# Designing an antibody against USP19

An arginine, long and positively charged, stood on a strand of the target, close in sequence to a run of hydrophobic residues. The target was a domain of human ubiquitin carboxyl-terminal hydrolase 19 (USP19), and the binder was an antibody Fv.

Target sequence: LAFVKNDSYEKGPDSVVVHVYVKEICRDTSRVLFREQDFTLIFQTRDGNFLRLHPGCGPHTTFRWQVKLRNLIEPEQCTFCFTASRIDICLRKRQSQRWGGLE

Starting design: VH: QVQLVQSGAEVKKPGSSVKVSCKASGYYFENYAISWVRQAPGQGLEWMGGIIPIFGTANYAQKFQGRVTITADKSTSTAYMELSSLRSEDTAVYYCARTYEFGDSEYYFDYWGQGTTVTVSS VL: QSVLTQPPSASGTPGQRVTISCSGSSSNIGSNYVNWYQQLPGTAPKLLIYDNNYRPRGVPDRFSGSKSGTSASLAISGLQSEDEADYYCAAWDDSLSGYVFGGGIKLTVL

Modelled complex:
Amino acid sequence: LAFVKNDSYEKGPDSVVVHVYVKEICRDTSRVLFREQDFTLIFQTRDGNFLRLHPGCGPHTTFRWQVKLRNLIEPEQCTFCFTASRIDICLRKRQSQRWGGLE
Amino acid sequence: QVQLVQSGAEVKKPGSSVKVSCKASGYYFENYAISWVRQAPGQGLEWMGGIIPIFGTANYAQKFQGRVTITADKSTSTAYMELSSLRSEDTAVYYCARTYEFGDSEYYFDYWGQGTTVTVSS
Amino acid sequence: QSVLTQPPSASGTPGQRVTISCSGSSSNIGSNYVNWYQQLPGTAPKLLIYDNNYRPRGVPDRFSGSKSGTSASLAISGLQSEDEADYYCAAWDDSLSGYVFGGGIKLTVL
Repeated sequence: LAFVKNDSYEKGPDSVVVHVYVKEICRDTSRVLFREQDFTLIFQTRDGNFLRLHPGCGPHTTFRWQVKLRNLIEPEQCTFCFTASRIDICLRKRQSQRWGGLE
Repeated sequence: QVQLVQSGAEVKKPGSSVKVSCKASGYYFENYAISWVRQAPGQGLEWMGGIIPIFGTANYAQKFQGRVTITADKSTSTAYMELSSLRSEDTAVYYCARTYEFGDSEYYFDYWGQGTTVTVSS
Repeated sequence: QSVLTQPPSASGTPGQRVTISCSGSSSNIGSNYVNWYQQLPGTAPKLLIYDNNYRPRGVPDRFSGSKSGTSASLAISGLQSEDEADYYCAAWDDSLSGYVFGGGIKLTVL
């Protein structure tokens, strides 16, 4: 599993937004899987700074990052978006309650 | 609501091929694998193979290697299984199933299609 | 001649607790998570337990799974007539590079 620079915040009563700071995600080989209390980011990247932190890895390496969540989500209502500079993940909370943290 | 809707029943002669479709809805099709599982009359479940649509890569059970082709069309959210050189032993109900896959250790089918009966008779 | 071995049948009466067994090897149950599927007569299978002991949404908590070594068990407490079905254990097998099912066990509720 990869360790990635990230942050998160609660967006209104129903959502948590997670930002993952890895550039140049290969959209055709990258995805996010959601379950009721976790998500898994699976990705390939050409981000030179990221790759230098992972000796023996290259643009064809498949990286994985799984987060076990503090509370339940609705997996089928969660979304993600790959941008040039980062990955944005939006988690739809199952219950409209404050989490106070991602994990 | 996740839904997998399969094509209708088929009656085939030995030596021919069959292609079964599986249309997915209610989720992001590219994110999950689709597996194919068959069940002969009165018998248990048998995994045939699967595909991860975003990668386009299929894997197959050794028993079916060379006779089965599994594909996906992302634009229509539809997976396909084609079985060639049919024999009477291929008479079965064929299921598609949405597959959660994470490495080799986590692999399971959380939503299933209704099944497609394929009868091979001479 | 299933890779995973299950007894062919089991029975119980309403309200009883029944345990359904599944035996495998180090290449499947010993190394990988076990899943359970329920198949009611004339219907498609349904995921009942995943990753050894987790229940999907909608599965009652009277169903529970466990794993020890190369064996797994499904327990059903408070048995009900609608639990009459075939039950399959399943896991990934590293040696076969494929997913394997038990032969299925027919549960009869008397």

Every structure and outcome here reflects how a computational model saw the interface, not a laboratory measurement. Numbering runs sequentially along each chain, and "heavy" and "light" mark antibody residues. Each candidate was made from the current lead, initially the starting design.

## Candidate 1: heavy N31Y/Y108L

The starting design had no reliable placement on the target, so neither heavy N31 in CDR-H1 nor heavy Y108 in CDR-H3 had assignable contacts. The variant was predicted to be as poor a binder as the start. It too lacked a dependable pose, and both mutations were dropped.

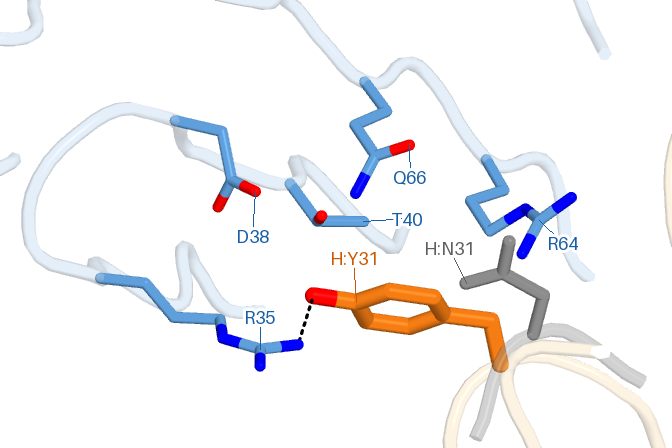
Heavy N31Y (old side chain gray, new orange) with target R35, T40 and R64 (blue), the old binder overlaid on the new pose. Here and below, any dashes link polar atoms that lie close in one sampled model; only those that persist from model to model count as bonds in the text.

## Candidate 2: heavy N31Q/light Y54E

Heavy N31 and light Y54, in CDR-L2, had no defined partners. Following these mutations, the modelled complex was far more stable, and this design became the current lead.

Heavy Q31 lay against target R31 and F80, made a backbone hydrogen bond with R31 and bonded to the V32 backbone. Light E54 found no consistent partner. The longer amide may have helped seat the loop, but neither mutation was tested alone.

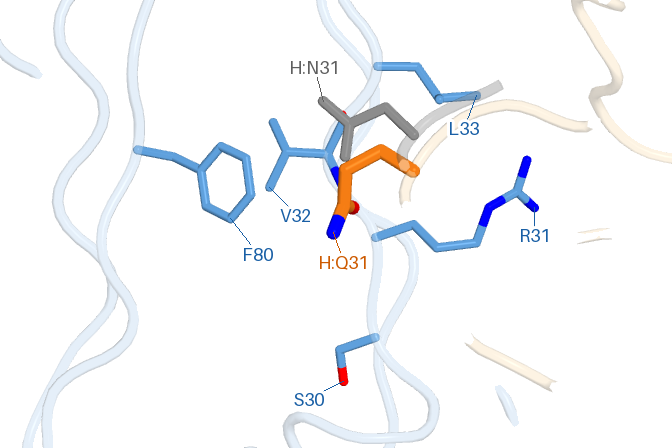
Heavy N31Q with target R31, V32 and F80.

## Candidate 3: heavy Q31N/I54R/G103D

Heavy Q31 engaged the target strand, heavy I54 in CDR-H2 rested on target D28 and R31, and heavy G103 in CDR-H3 grazed target R64. The combination was predicted to be neutral for binding and was not kept.

Heavy N31 and D103 made only glancing contacts, and heavy E101 lost its salt bridge to target R31. Heavy R54 reached target F80 and the S30 backbone, perhaps compensating.

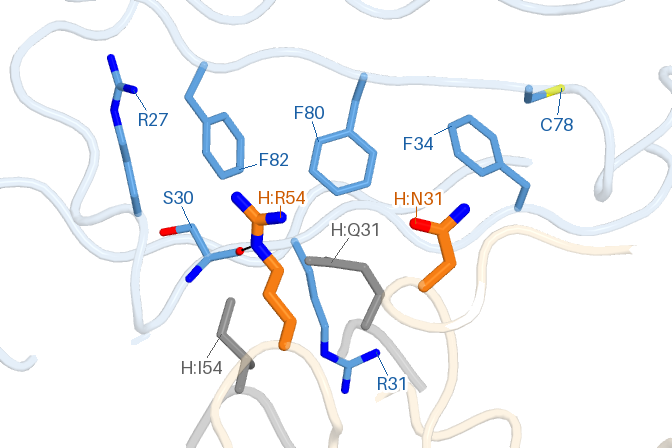
Heavy Q31N/I54R with target S30, R31 and F80.

## Candidate 4: heavy F55Y/Y108Q

Heavy F55 in CDR-H2 leaned on target T29 and R31, while heavy Y108 hydrogen-bonded to target R35. The variant was predicted to be a far worse binder than the current lead and was discarded. No reliable pose remained to show which mutation was responsible.

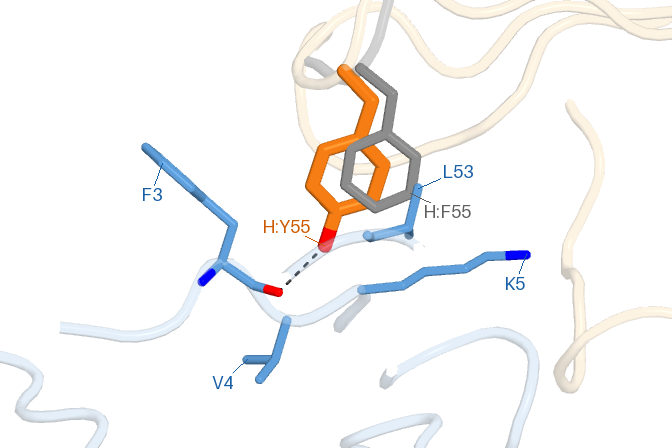
Heavy F55Y with target F3, V4 and K5, the old binder overlaid on the new pose.

## Candidate 5: heavy Q31N/F102Y/G103D

Heavy Q31N/G103D returned with a mutation of heavy F102, whose ring in CDR-H3 covered target T40, I42, R64 and Q66. Afterwards the computed complex was about equally stable, so the current lead stood.

Heavy Y102 kept target T40 and R64 and added a backbone hydrogen bond with R64, while heavy N31 again sat loosely. Gains and losses may have cancelled.

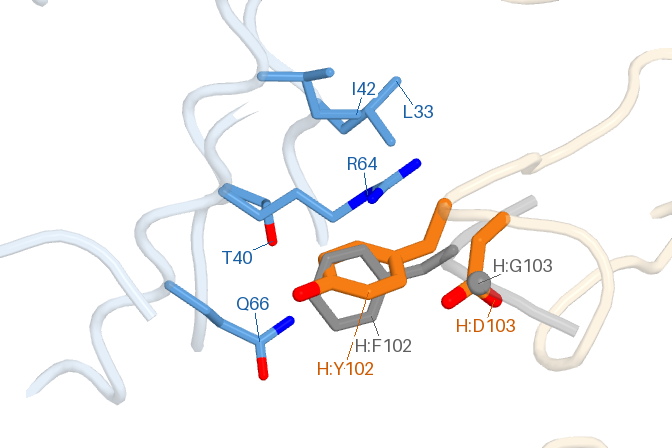
Heavy F102Y/G103D with target T40, I42, R64 and Q66.

## Candidate 6: heavy F55W/F102Y/D104S

Heavy F55 touched target T29 and R31, heavy F102 covered the patch around target T40, and heavy D104 had no lasting contact. Together the mutations were predicted to benefit binding, and all were carried forward.

Heavy W55 kept the old contacts, reached target I42 and hydrogen-bonded to the T29 backbone. Heavy Y102 gave up target I42, heavy S104 stayed free, and heavy Y100 gained a hydrogen bond to target Q66. Tryptophan's broader ring and NH donor offered a plausible explanation, though its effect was not isolated.

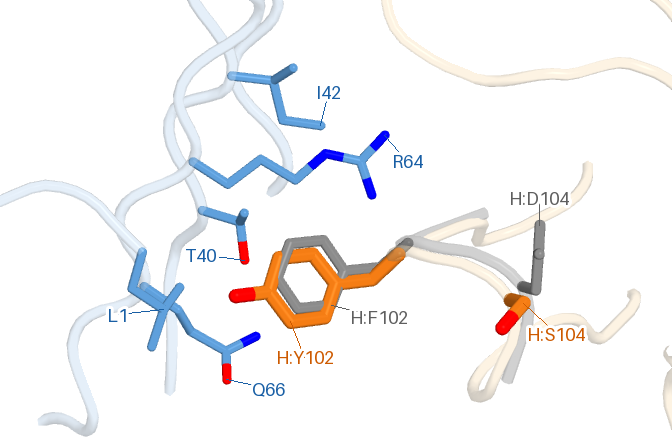
Heavy F102Y/D104S with target T40, I42, R64 and Q66.

## Candidate 7: heavy W55Y/E101Q/G103Q

Heavy W55 spanned target T29, R31 and I42, heavy E101 in CDR-H3 paired with target R31, and heavy G103 brushed target R64. The variant was expected to bind about as well as the current lead, which was retained.

Heavy Y55 kept only target T29 and R31, and both glutamines made marginal contact. The salt bridge therefore appeared dispensable. Tolerance of heavy Y55 also cast suspicion on Y108Q in candidate 4.

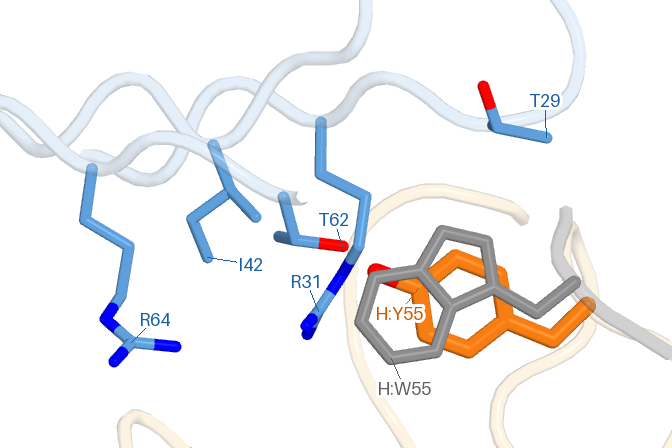
Heavy W55Y with target T29, R31 and I42.

## Candidate 8: heavy Q31N/E101L/G103D

Heavy Q31 and E101 both engaged target R31, while heavy G103 skimmed target R64. Following the mutations, the modelled complex was less stable, and they were dropped.

Heavy N31 and L101 made backbone hydrogen bonds with target R31, but heavy I52, I54 and W55 all lost their packing against it. Because Q31N/G103D had appeared in neutral candidates, leucine was the likeliest cause, perhaps by displacing the arginine where a polar side chain had accommodated it.

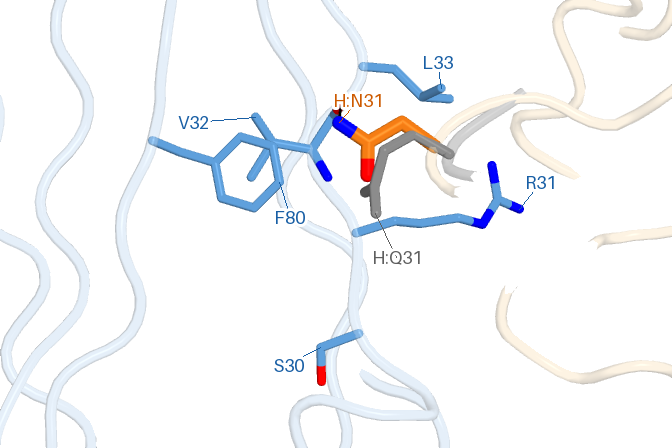
Heavy Q31N with target R31, V32 and F80.

## Candidate 9: heavy I54Q/heavy G103Y/light R57D

Heavy I54 contacted target D28 and R31, and heavy G103 lay near target R64. Light R57 in CDR-L2 formed a salt bridge with target E74 and touched E36 and the like-charged R94. The set was predicted to be severely detrimental to binding and was rejected.

The antibody no longer had a trustworthy placement. An aspartate facing target glutamates could have been repelled, although either heavy mutation might have contributed.

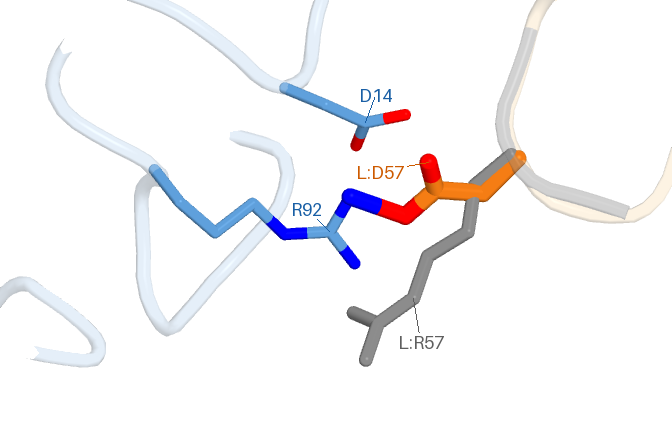
Light R57D with target D14 and R92, the old binder overlaid on the new pose.

## Candidate 10: heavy E30Y/Q31N/G50R/I54T/G103D

Heavy Q31 and I54 both pressed on target R31, and heavy G103 grazed target R64. Heavy E30 in CDR-H1 and G50 in CDR-H2 had no regular partners. The variant was predicted to be a slightly better binder and became the current lead.

Heavy N31 settled against target F34, while the other new residues made little or no contact. Heavy E101 exchanged its salt bridge with target R31 for a backbone hydrogen bond, heavy Y102 gained one with target R64, and heavy Y100 lost bonds to target T40 and Q66. These trades did not clearly explain the small gain.

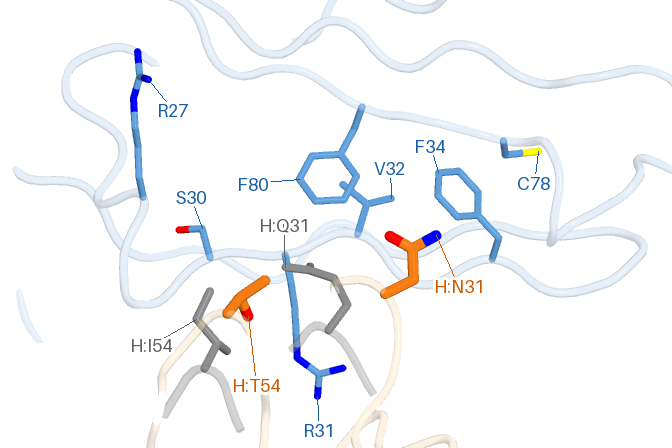
Heavy Q31N/I54T with target S30, R31, F34 and F80.

## Candidate 11: heavy Y28K/Y30E

In CDR-H1, heavy Y28 only brushed target E76, and heavy Y30 was unengaged. Following the mutations, the computed complex was about as stable as before, and neither was kept.

Heavy K28 lay against target F80 and hydrogen-bonded to its backbone, while heavy E30 just reached target R31. These contacts apparently added little overall.

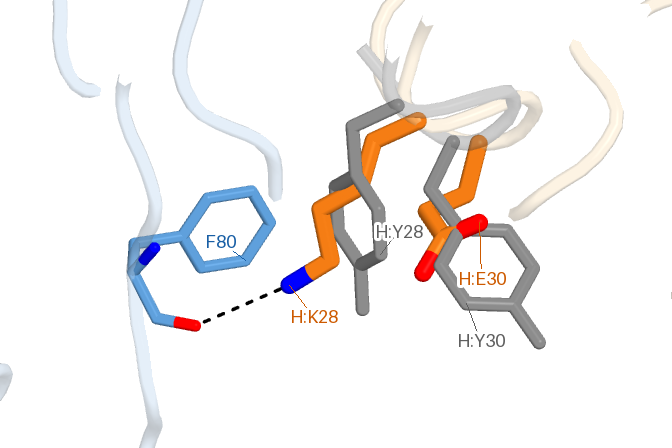
Heavy Y28K/Y30E with target F80.

## Candidate 12: heavy Y28E

Heavy Y28, at the fringe of target E76, was next changed alone. The mutation was predicted to be detrimental to binding, and tyrosine stayed.

Heavy E28 held no persistent contact. Since tyrosine and lysine had both been tolerated, repulsion from target E76 was a reasonable inference.

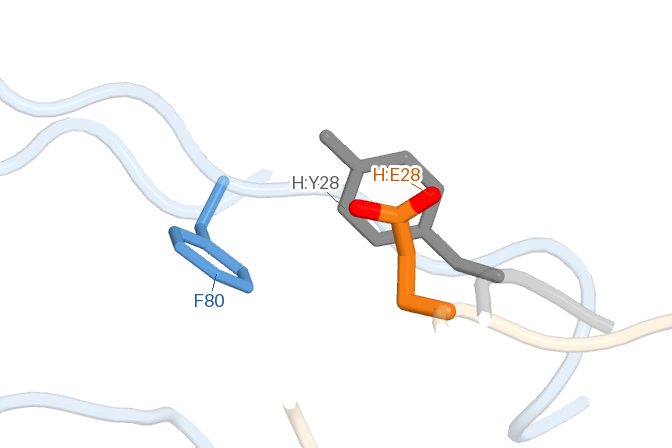
Heavy Y28E with target F80.

## Candidate 13: heavy N31V/W55H/E101D

Heavy N31 rested on target F34, while heavy W55 and E101 both contacted target R31. The variant was expected to be about as good a binder as the current lead and was not adopted.

Heavy H55 disengaged, but heavy V31 met target R31 and F80, and heavy D101 formed salt bridges with target R31 and R64. These additions may have offset the loss of the large ring.

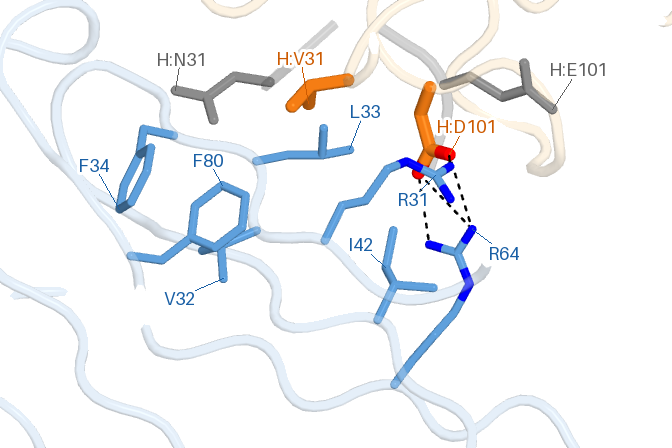
Heavy N31V/E101D with target R31, L33, R64 and F80.

## Candidate 14: heavy Y30E/T57E

Neither heavy Y30 nor heavy T57, in CDR-H2, consistently touched the target. With both mutated, the modelled complex was about equally stable, leaving the current lead in place.

Heavy E30 grazed target R31 and heavy E57 remained free, so both charges were probably too peripheral to matter.

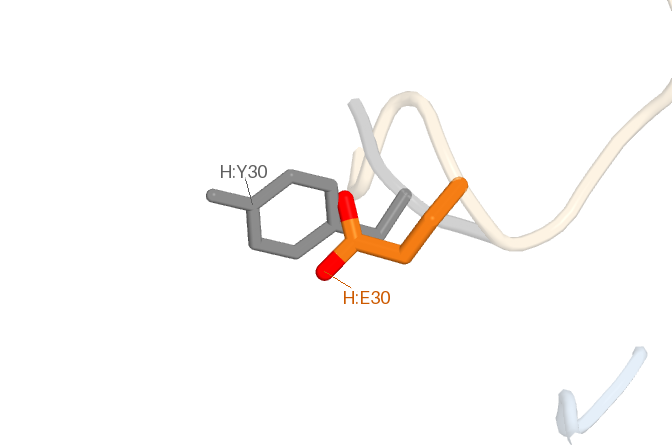
Heavy Y30E, with no target residue near enough to draw.

## The final design

Candidate 10 was the best overall. It carried heavy E30Y/G50R/I54T/F55W/F102Y/G103D/D104S and light Y54E, with heavy position 31 back at asparagine. It was predicted to bind far better than the start, with moderate confidence in its interface.

Final design: VH: QVQLVQSGAEVKKPGSSVKVSCKASGYYFYNYAISWVRQAPGQGLEWMGRIIPTWGTANYAQKFQGRVTITADKSTSTAYMELSSLRSEDTAVYYCARTYEYDSSEYYFDYWGQGTTVTVSS VL: QSVLTQPPSASGTPGQRVTISCSGSSSNIGSNYVNWYQQLPGTAPKLLIYDNNERPRGVPDRFSGSKSGTSASLAISGLQSEDEADYYCAAWDDSLSGYVFGGGIKLTVL

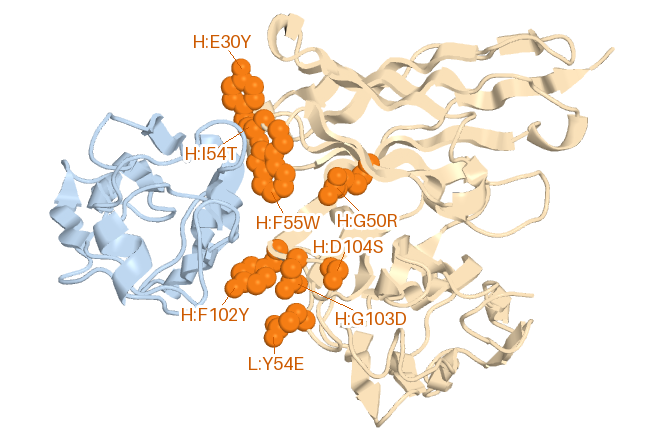
The final complex, with the target pale blue, the binder pale orange and side chains differing from the start as orange spheres.

## What the predictions favored

The predictions favored packing around target R31, supplied by heavy I52 and an aromatic residue at heavy 55, where tryptophan also reached target I42 and the T29 backbone. Heavy 101 suited an acidic or polar side chain, with no strict need for a salt bridge, and heavy 31 accepted glutamine, asparagine or valine in suitable combinations. Aromatic heavy Y100 and Y102 covered target L33, R35, T40 and R64.

Elsewhere, the favored interface matched charges. Heavy E106 and light D51 paired with target R35, supported by a hydrogen bond from heavy Y108, while heavy R98 met target E76 and light R57 met target E74.

The clearest thing to avoid was glutamate at heavy 28. Less certainly, because these changes came in combinations, the predictions also disfavored leucine at heavy 101, loss of tyrosine at heavy 108 and charge reversal at light 57.